The surface covered by the binder was a patch of helices and loops on catalase from Heyndrickxia coagulans, where aromatic and aliphatic side chains lay among polar and charged ones. The binder was a 64-residue miniprotein that approached it with two helices.

Target sequence: MMLPDTRKVGVILGSQFNGPKVAAVVKGLQAAGVQPVIISDKAGDLKGTDGTVFEATETFLTSSSVLFDAIYAAGGQGSTPAFEKNAAQFIHEAFMHYKAIGATFDGVVFLEKANLLNQAGVVTGEDPRQFTEEFVKAIAADRHWDRRLI

Starting binder: SALARAIARTDRRIKQLERDIERTLEKFKKSSSGARAAQYQRRLQRLLRQYTAAPRRMKRLLEQ

Predicted structure:
Amino acid sequence: MMLPDTRKVGVILGSQFNGPKVAAVVKGLQAAGVQPVIISDKAGDLKGTDGTVFEATETFLTSSSVLFDAIYAAGGQGSTPAFEKNAAQFIHEAFMHYKAIGATFDGVVFLEKANLLNQAGVVTGEDPRQFTEEFVKAIAADRHWDRRLI
Amino acid sequence: SALARAIARTDRRIKQLERDIERTLEKFKKSSSGARAAQYQRRLQRLLRQYTAAPRRMKRLLEQ
């Protein structure tokens, strides 16, 4: 095992996210030994529709997809007009480097708009547990060389 | 095979670049002087340009 080798996932998250689903995925990633890092357009607390809170410790200005082994588009609404553009660029860079990309609920829209669905290592799902299992497998595969870059 | 080896080398170079970027960013964040911070920022910009360009070579290898 190479040191330090904890896999990190950049979790792109806005406010008003699906609290139960996002919380279940984050917990499942942590249980699998993957480190989720919450990224948004501003640092600080993000509140879901059910009151679940996640703290964004990185922003699109302080972080880049280069720092992560995978990206999870978790949904929610940005607090600035540039949220969607910055999220799309973050995801695009990760995709172009053959990294695992996951999305759930309203986060899937980013993948739809970029035509990334049905590509190797791009995972979506409606059930948080099943999605997390598939996404963890995609992360463990590292780079998805059978992906065709567009 | 020669192609498989070229892909592996390119993957290692990209991963080394990712580690270099991460280390350089950490040093930038820890910098206590403007001159040192500016030095790390210039290095970071060079590394990020290389990182953005790196997939082109890999794409050519994988899609031959």

All structures, and every gain, loss or lack of change described here, were computational estimates rather than measurements. Each step made one or more replacements in the template, the best design up to that point.

Step 1 made the replacement L44H in helix 2, and the predicted effect was strongly negative. The leucine had made no consistent contact with the target, and the histidine only grazed target S64. Binder K29 came to rest against target T62. These small changes did not explain so large a loss.

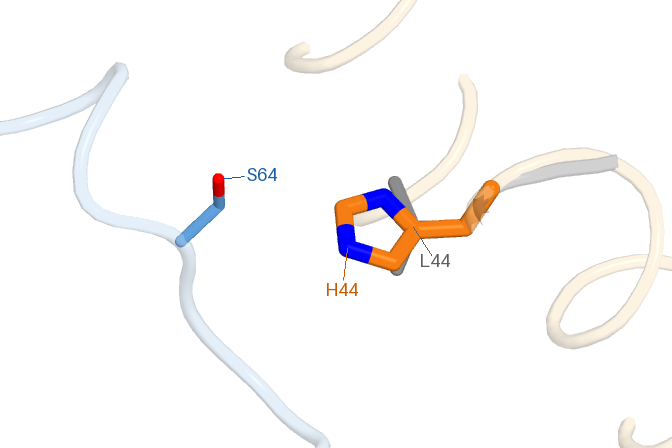
L44H near target S64, with the old binder overlaid on the new pose, the old side chain gray, the new one orange and the target residue blue. Only one of the repeated predictions is pictured each time, with dashes for its possible hydrogen bonds; some don't hold up in repeat predictions, and the text doesn't count them.

In step 2, D11F in helix 1 was predicted to be beneficial. The aspartate had lain against target W145, while the phenylalanine reached both W145 and R143. An aromatic ring probably suited the indole and arginine better than a carboxylate did. Binder K15 lost its salt bridge to target D142, and binder K29 met target T62. This design became the template.

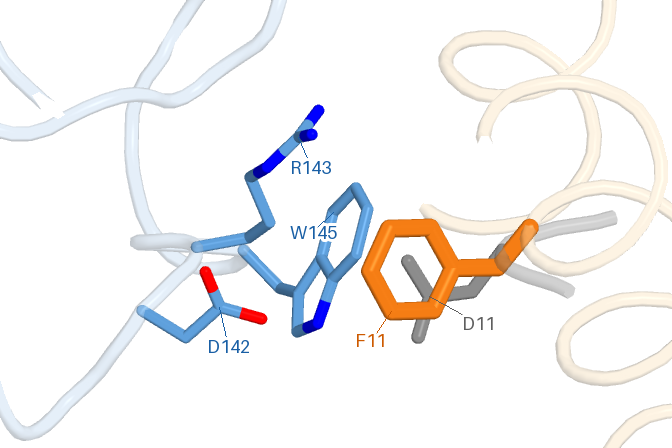
D11F with target D142, R143 and W145.

Y51N in helix 2, at step 3, had a negative predicted effect. The tyrosine had touched target V66, E93 and H97, with hydrogen bonds to K99 and the H97 backbone. Asparagine retained only hydrogen bonding to H97, suggesting that the ring's reach and broad surface mattered.

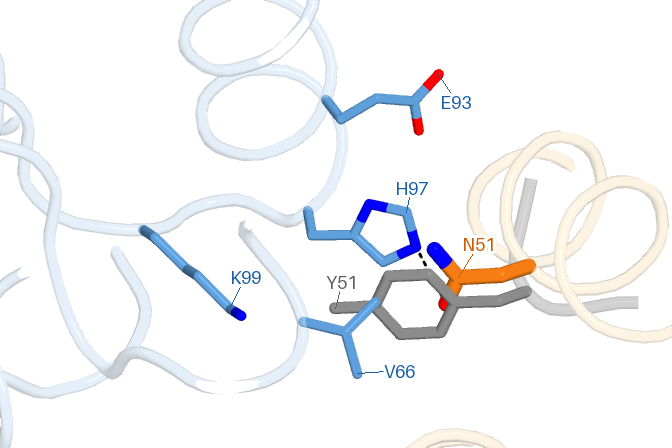
Y51N with target V66, E93, H97 and K99.

Step 4 combined I14W, Y51Q and M58I and was predicted to be severely deleterious. In the template, I14 had brushed target H97 and R143, Y51 had bridged target V66 and H97, and M58 had rested on target Y98 and W145. The variant could not be placed reliably on the target, so neither new contacts nor a single cause could be identified.

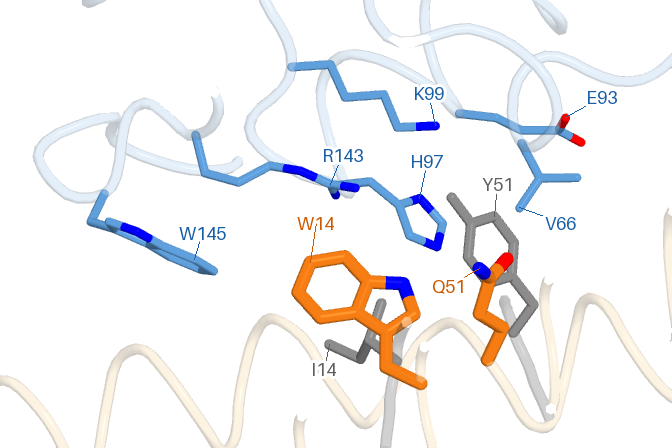
Y51Q and I14W with target residues including V66, H97, R143 and W145.

For F11D, A54G and K59E together, in step 5, the predicted effect was negative. The restored aspartate kept target W145, lost R143 and sat near the like charge of D142. Glycine gave up the alanine's light touch on target H97, while E59 met target L149 as the lysine had. Salt bridges gained by binder K15 and E22 apparently did not compensate.

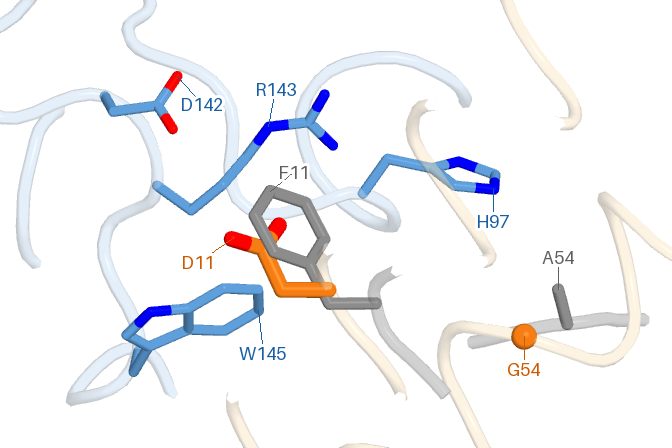
F11D and A54G with target H97, D142, R143 and W145.

A54V alone, in step 6, was predicted to be deleterious. The larger side chain made no lasting contact, even with target H97, which alanine had grazed. Valine also favors helices less than alanine does, which may have contributed.

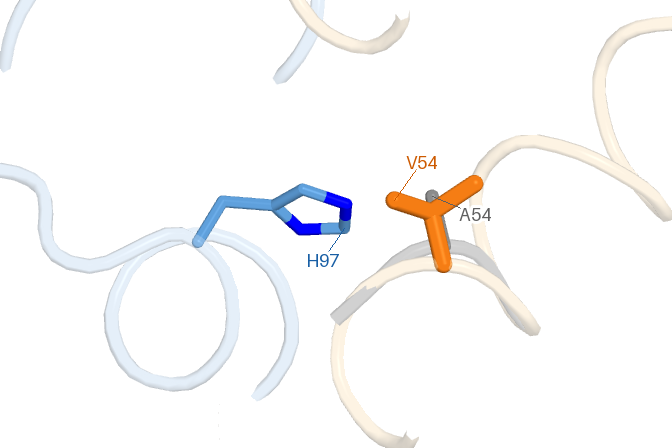
A54V with target H97.

Step 7 tried A54L, also with a negative predicted effect. Leucine found no stable partner, and binder Y51 lost its hydrogen bond to target K99. Since leucine suits helices well, helix preference could not be the whole explanation at position 54. Alanine may simply have fitted best beside target H97.

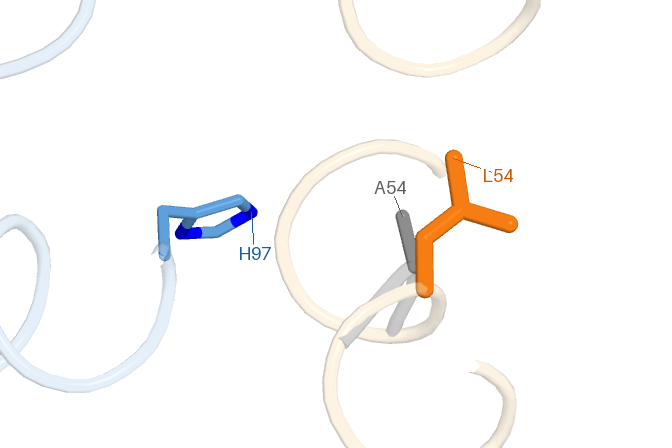
A54L with target H97.

At step 8, L62S in helix 2 was predicted to be highly deleterious. Leucine had covered target Y98 and W145, whereas the small, polar serine held neither, so lost hydrophobic contact was the likely cause. Binder K15 also approached the like-charged target R143, and binder K29 lost a hydrogen bond to the backbone of target T62.

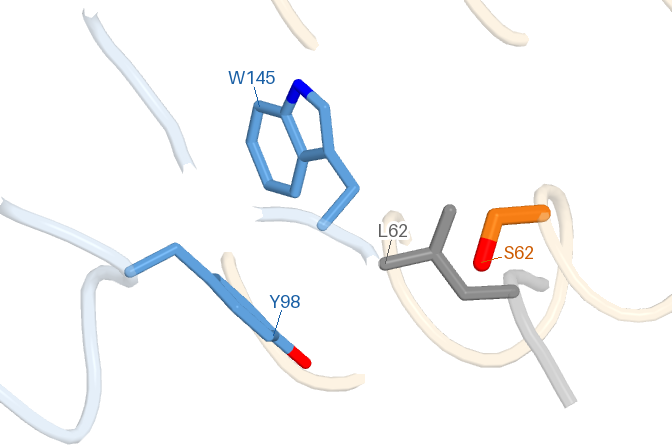
L62S with target Y98 and W145.

The predicted effect of E18D in helix 1, at step 9, was strongly negative. Glutamate had lain against target V66 and formed salt bridges with K99 and R143. Aspartate, one methylene shorter, retained only R143. Binder E22 and K29 also came away from target L67 and T62, respectively. With the charge unchanged, length appeared to be what mattered.

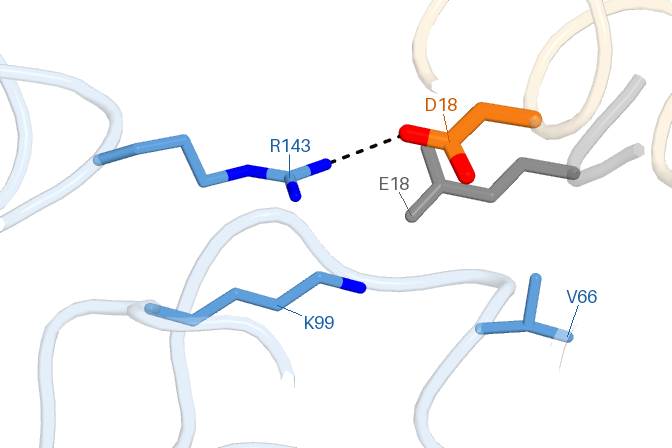
E18D with target V66, K99 and R143.

Step 10 introduced P55L in helix 2, and the predicted effect was positive. Proline had touched target M96 and H97, while leucine met H97, Y98, R143 and W145. It probably both filled this largely aromatic site and relieved a proline's strain on the helix. The pose shifted, bringing binder L25 against target S63 and S64, and binder F28 against target L61. Binder F11 lost its contacts, and E18 its salt bridge to target K99. The template now carried F11 and L55.

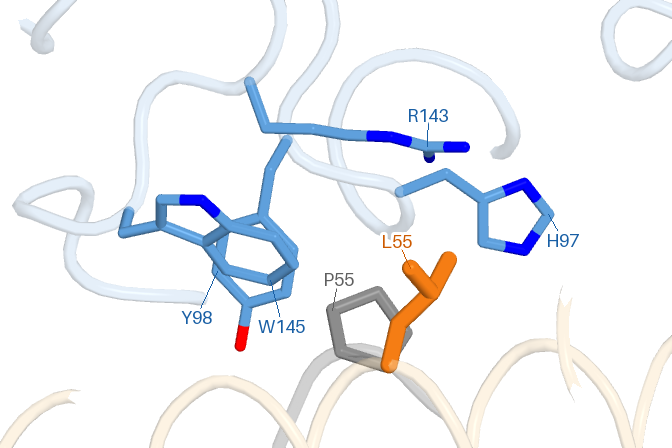
P55L with target H97, Y98, R143 and W145, the old binder overlaid on the new pose.

Q45K in helix 2, at step 11, was predicted to be neutral. Neither side chain engaged the target consistently, so the added charge presumably had little to act on. The template kept Q45.

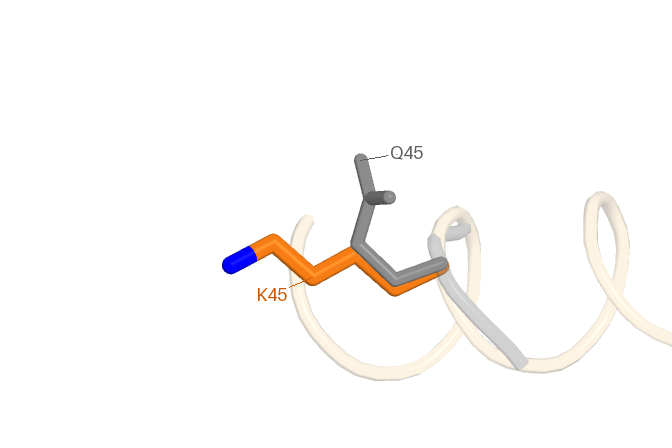
Q45K, with no target residue close enough to be drawn.

Step 12 joined K29L, T52N and K59I, with a large negative predicted effect. L29 still touched target T62 but lacked the lysine's salt bridge to E58. N52 kept a hydrogen bond to target H97 without the threonine's close packing. I59 stayed against target Y98 and W145 but could not hydrogen-bond to the W145 backbone as lysine had. Binder F28, Y51 and L55 also lost contacts, and the cost could not be assigned to any one replacement.

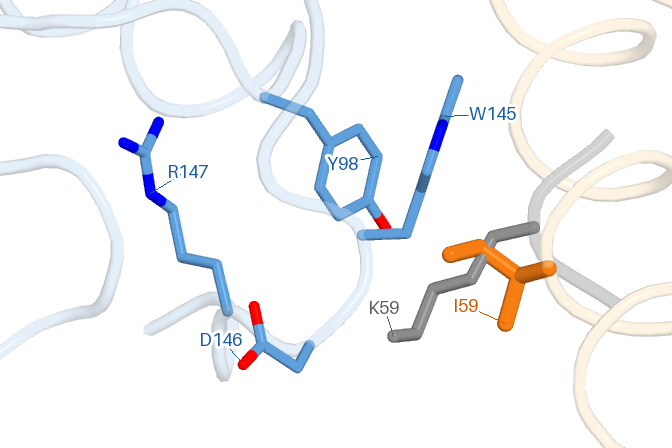
K59I with target Y98, W145, D146 and R147.

In step 13, S32T, L44H and L55V were together predicted to be beneficial. Loop position 32 had no persistent contact before or after. Unlike leucine, H44 lay against target S64 and hydrogen-bonded to it. V55 kept target H97, Y98 and W145 but not R143, and binder F28 gained target T62. The shifted pose may have let the histidine reach a partner it had only grazed in step 1, though its contribution was not isolated. All three replacements entered the template.

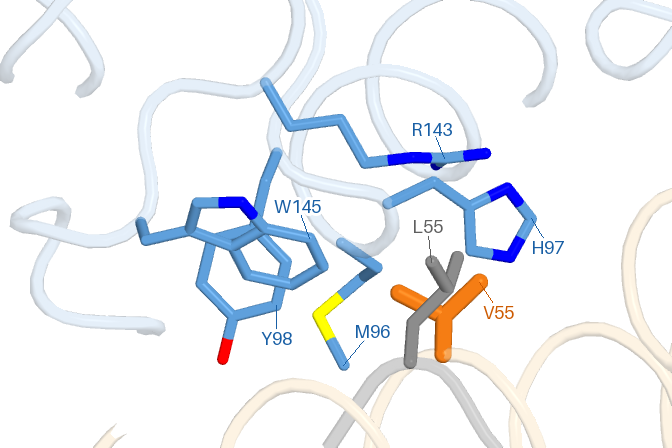
L55V with target M96, H97, Y98, R143 and W145.

L25I, H44L and V55L, in step 14, had a negative predicted effect. Isoleucine kept target S64 but exchanged S63 for L67. L44 lost the histidine's hold on target S64, L55 regained target R143, and binder F28 left target T62. This was consistent with a useful H44 hydrogen bond, although either of the other replacements could have been responsible.

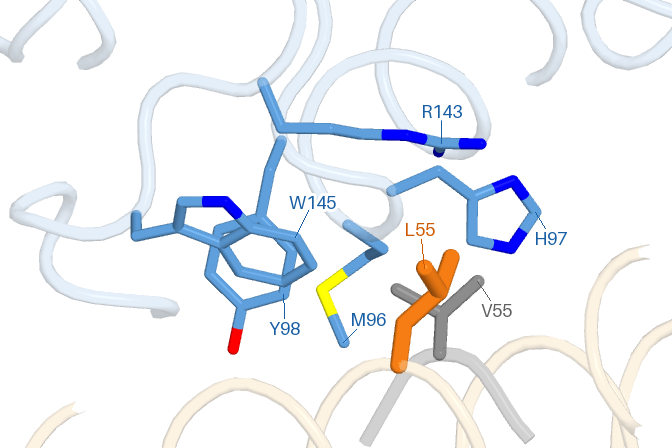
V55L with target M96, H97, Y98, R143 and W145.

Step 15 tested K29L by itself, and it was predicted to be deleterious. Contact with target T62 survived, but the salt bridge to E58 did not. Binder F28 also lost target T62, and H44 its hydrogen bond to target S64, suggesting that the lysine helped seat this end of the binder.

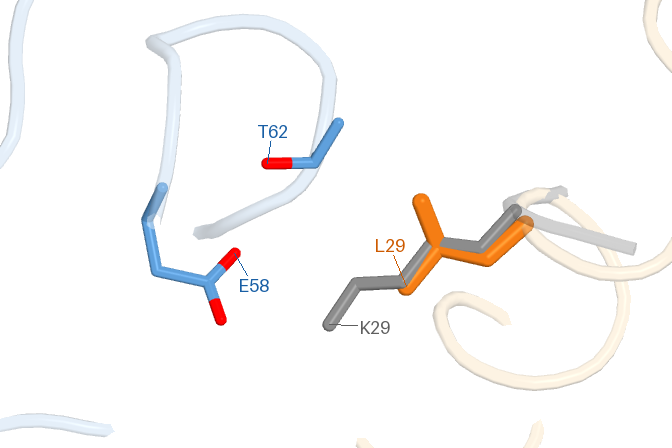
K29L with target E58 and T62.

For K29F, in step 16, the predicted effect was negative. Phenylalanine touched target T62 and lost the same interactions as leucine, although binder E18 gained contact with target V66. Nonpolar bulk apparently could not substitute for a positive charge facing target E58.

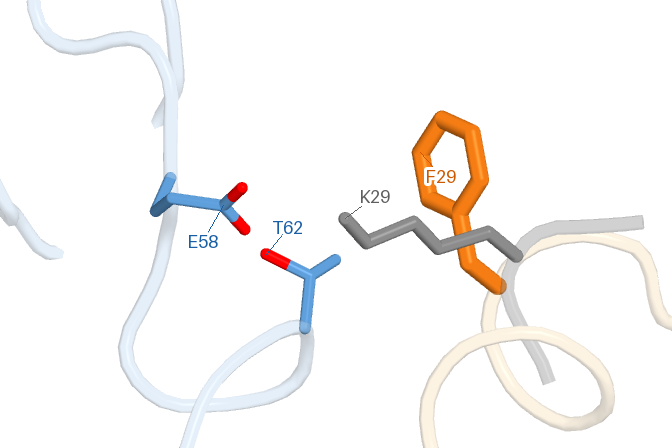
K29F with target E58 and T62.

The best design overall came from step 13 and differed from the start by D11F, S32T, L44H and P55V. It was predicted to be far better than the starting binder, with a confidently modelled interface.

Final binder: SALARAIARTFRRIKQLERDIERTLEKFKKSTSGARAAQYQRRHQRLLRQYTAAVRRMKRLLEQ

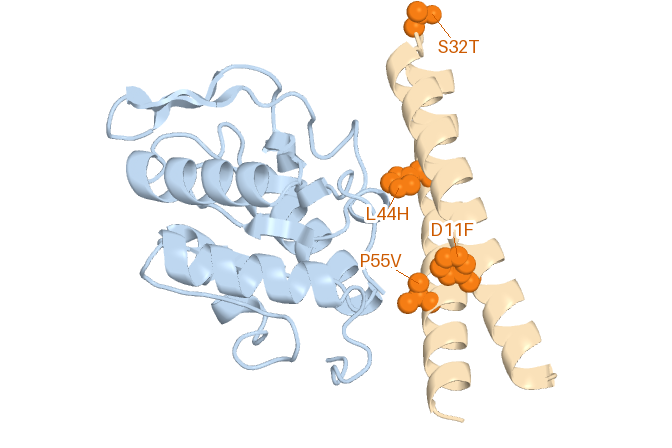
The final complex, with the target pale blue, the binder pale orange and the side chains that differ from the start as orange spheres.

The predictions favored nonpolar cover for the target's H97, Y98 and W145, supplied by binder V55, M58 and L62, with valine or leucine preferred to proline at 55. They favored tyrosine at 51, spanning target V66 and H97, and long charged side chains at 18 and 29: glutamate for target R143 and lysine for E58. Binder I21, L25 and F28 covered the target stretch from L61 to V66. Binder H44, T52 and K59 hydrogen-bonded to target S64, H97 and the W145 backbone, respectively, although support for these choices came only from combined replacements, and H44 alone had fared badly earlier. F11 helped in the early pose but lay outside the final interface. The changes to avoid were shortening E18 or Y51, making L62 small and polar, making K29 hydrophobic and enlarging A54.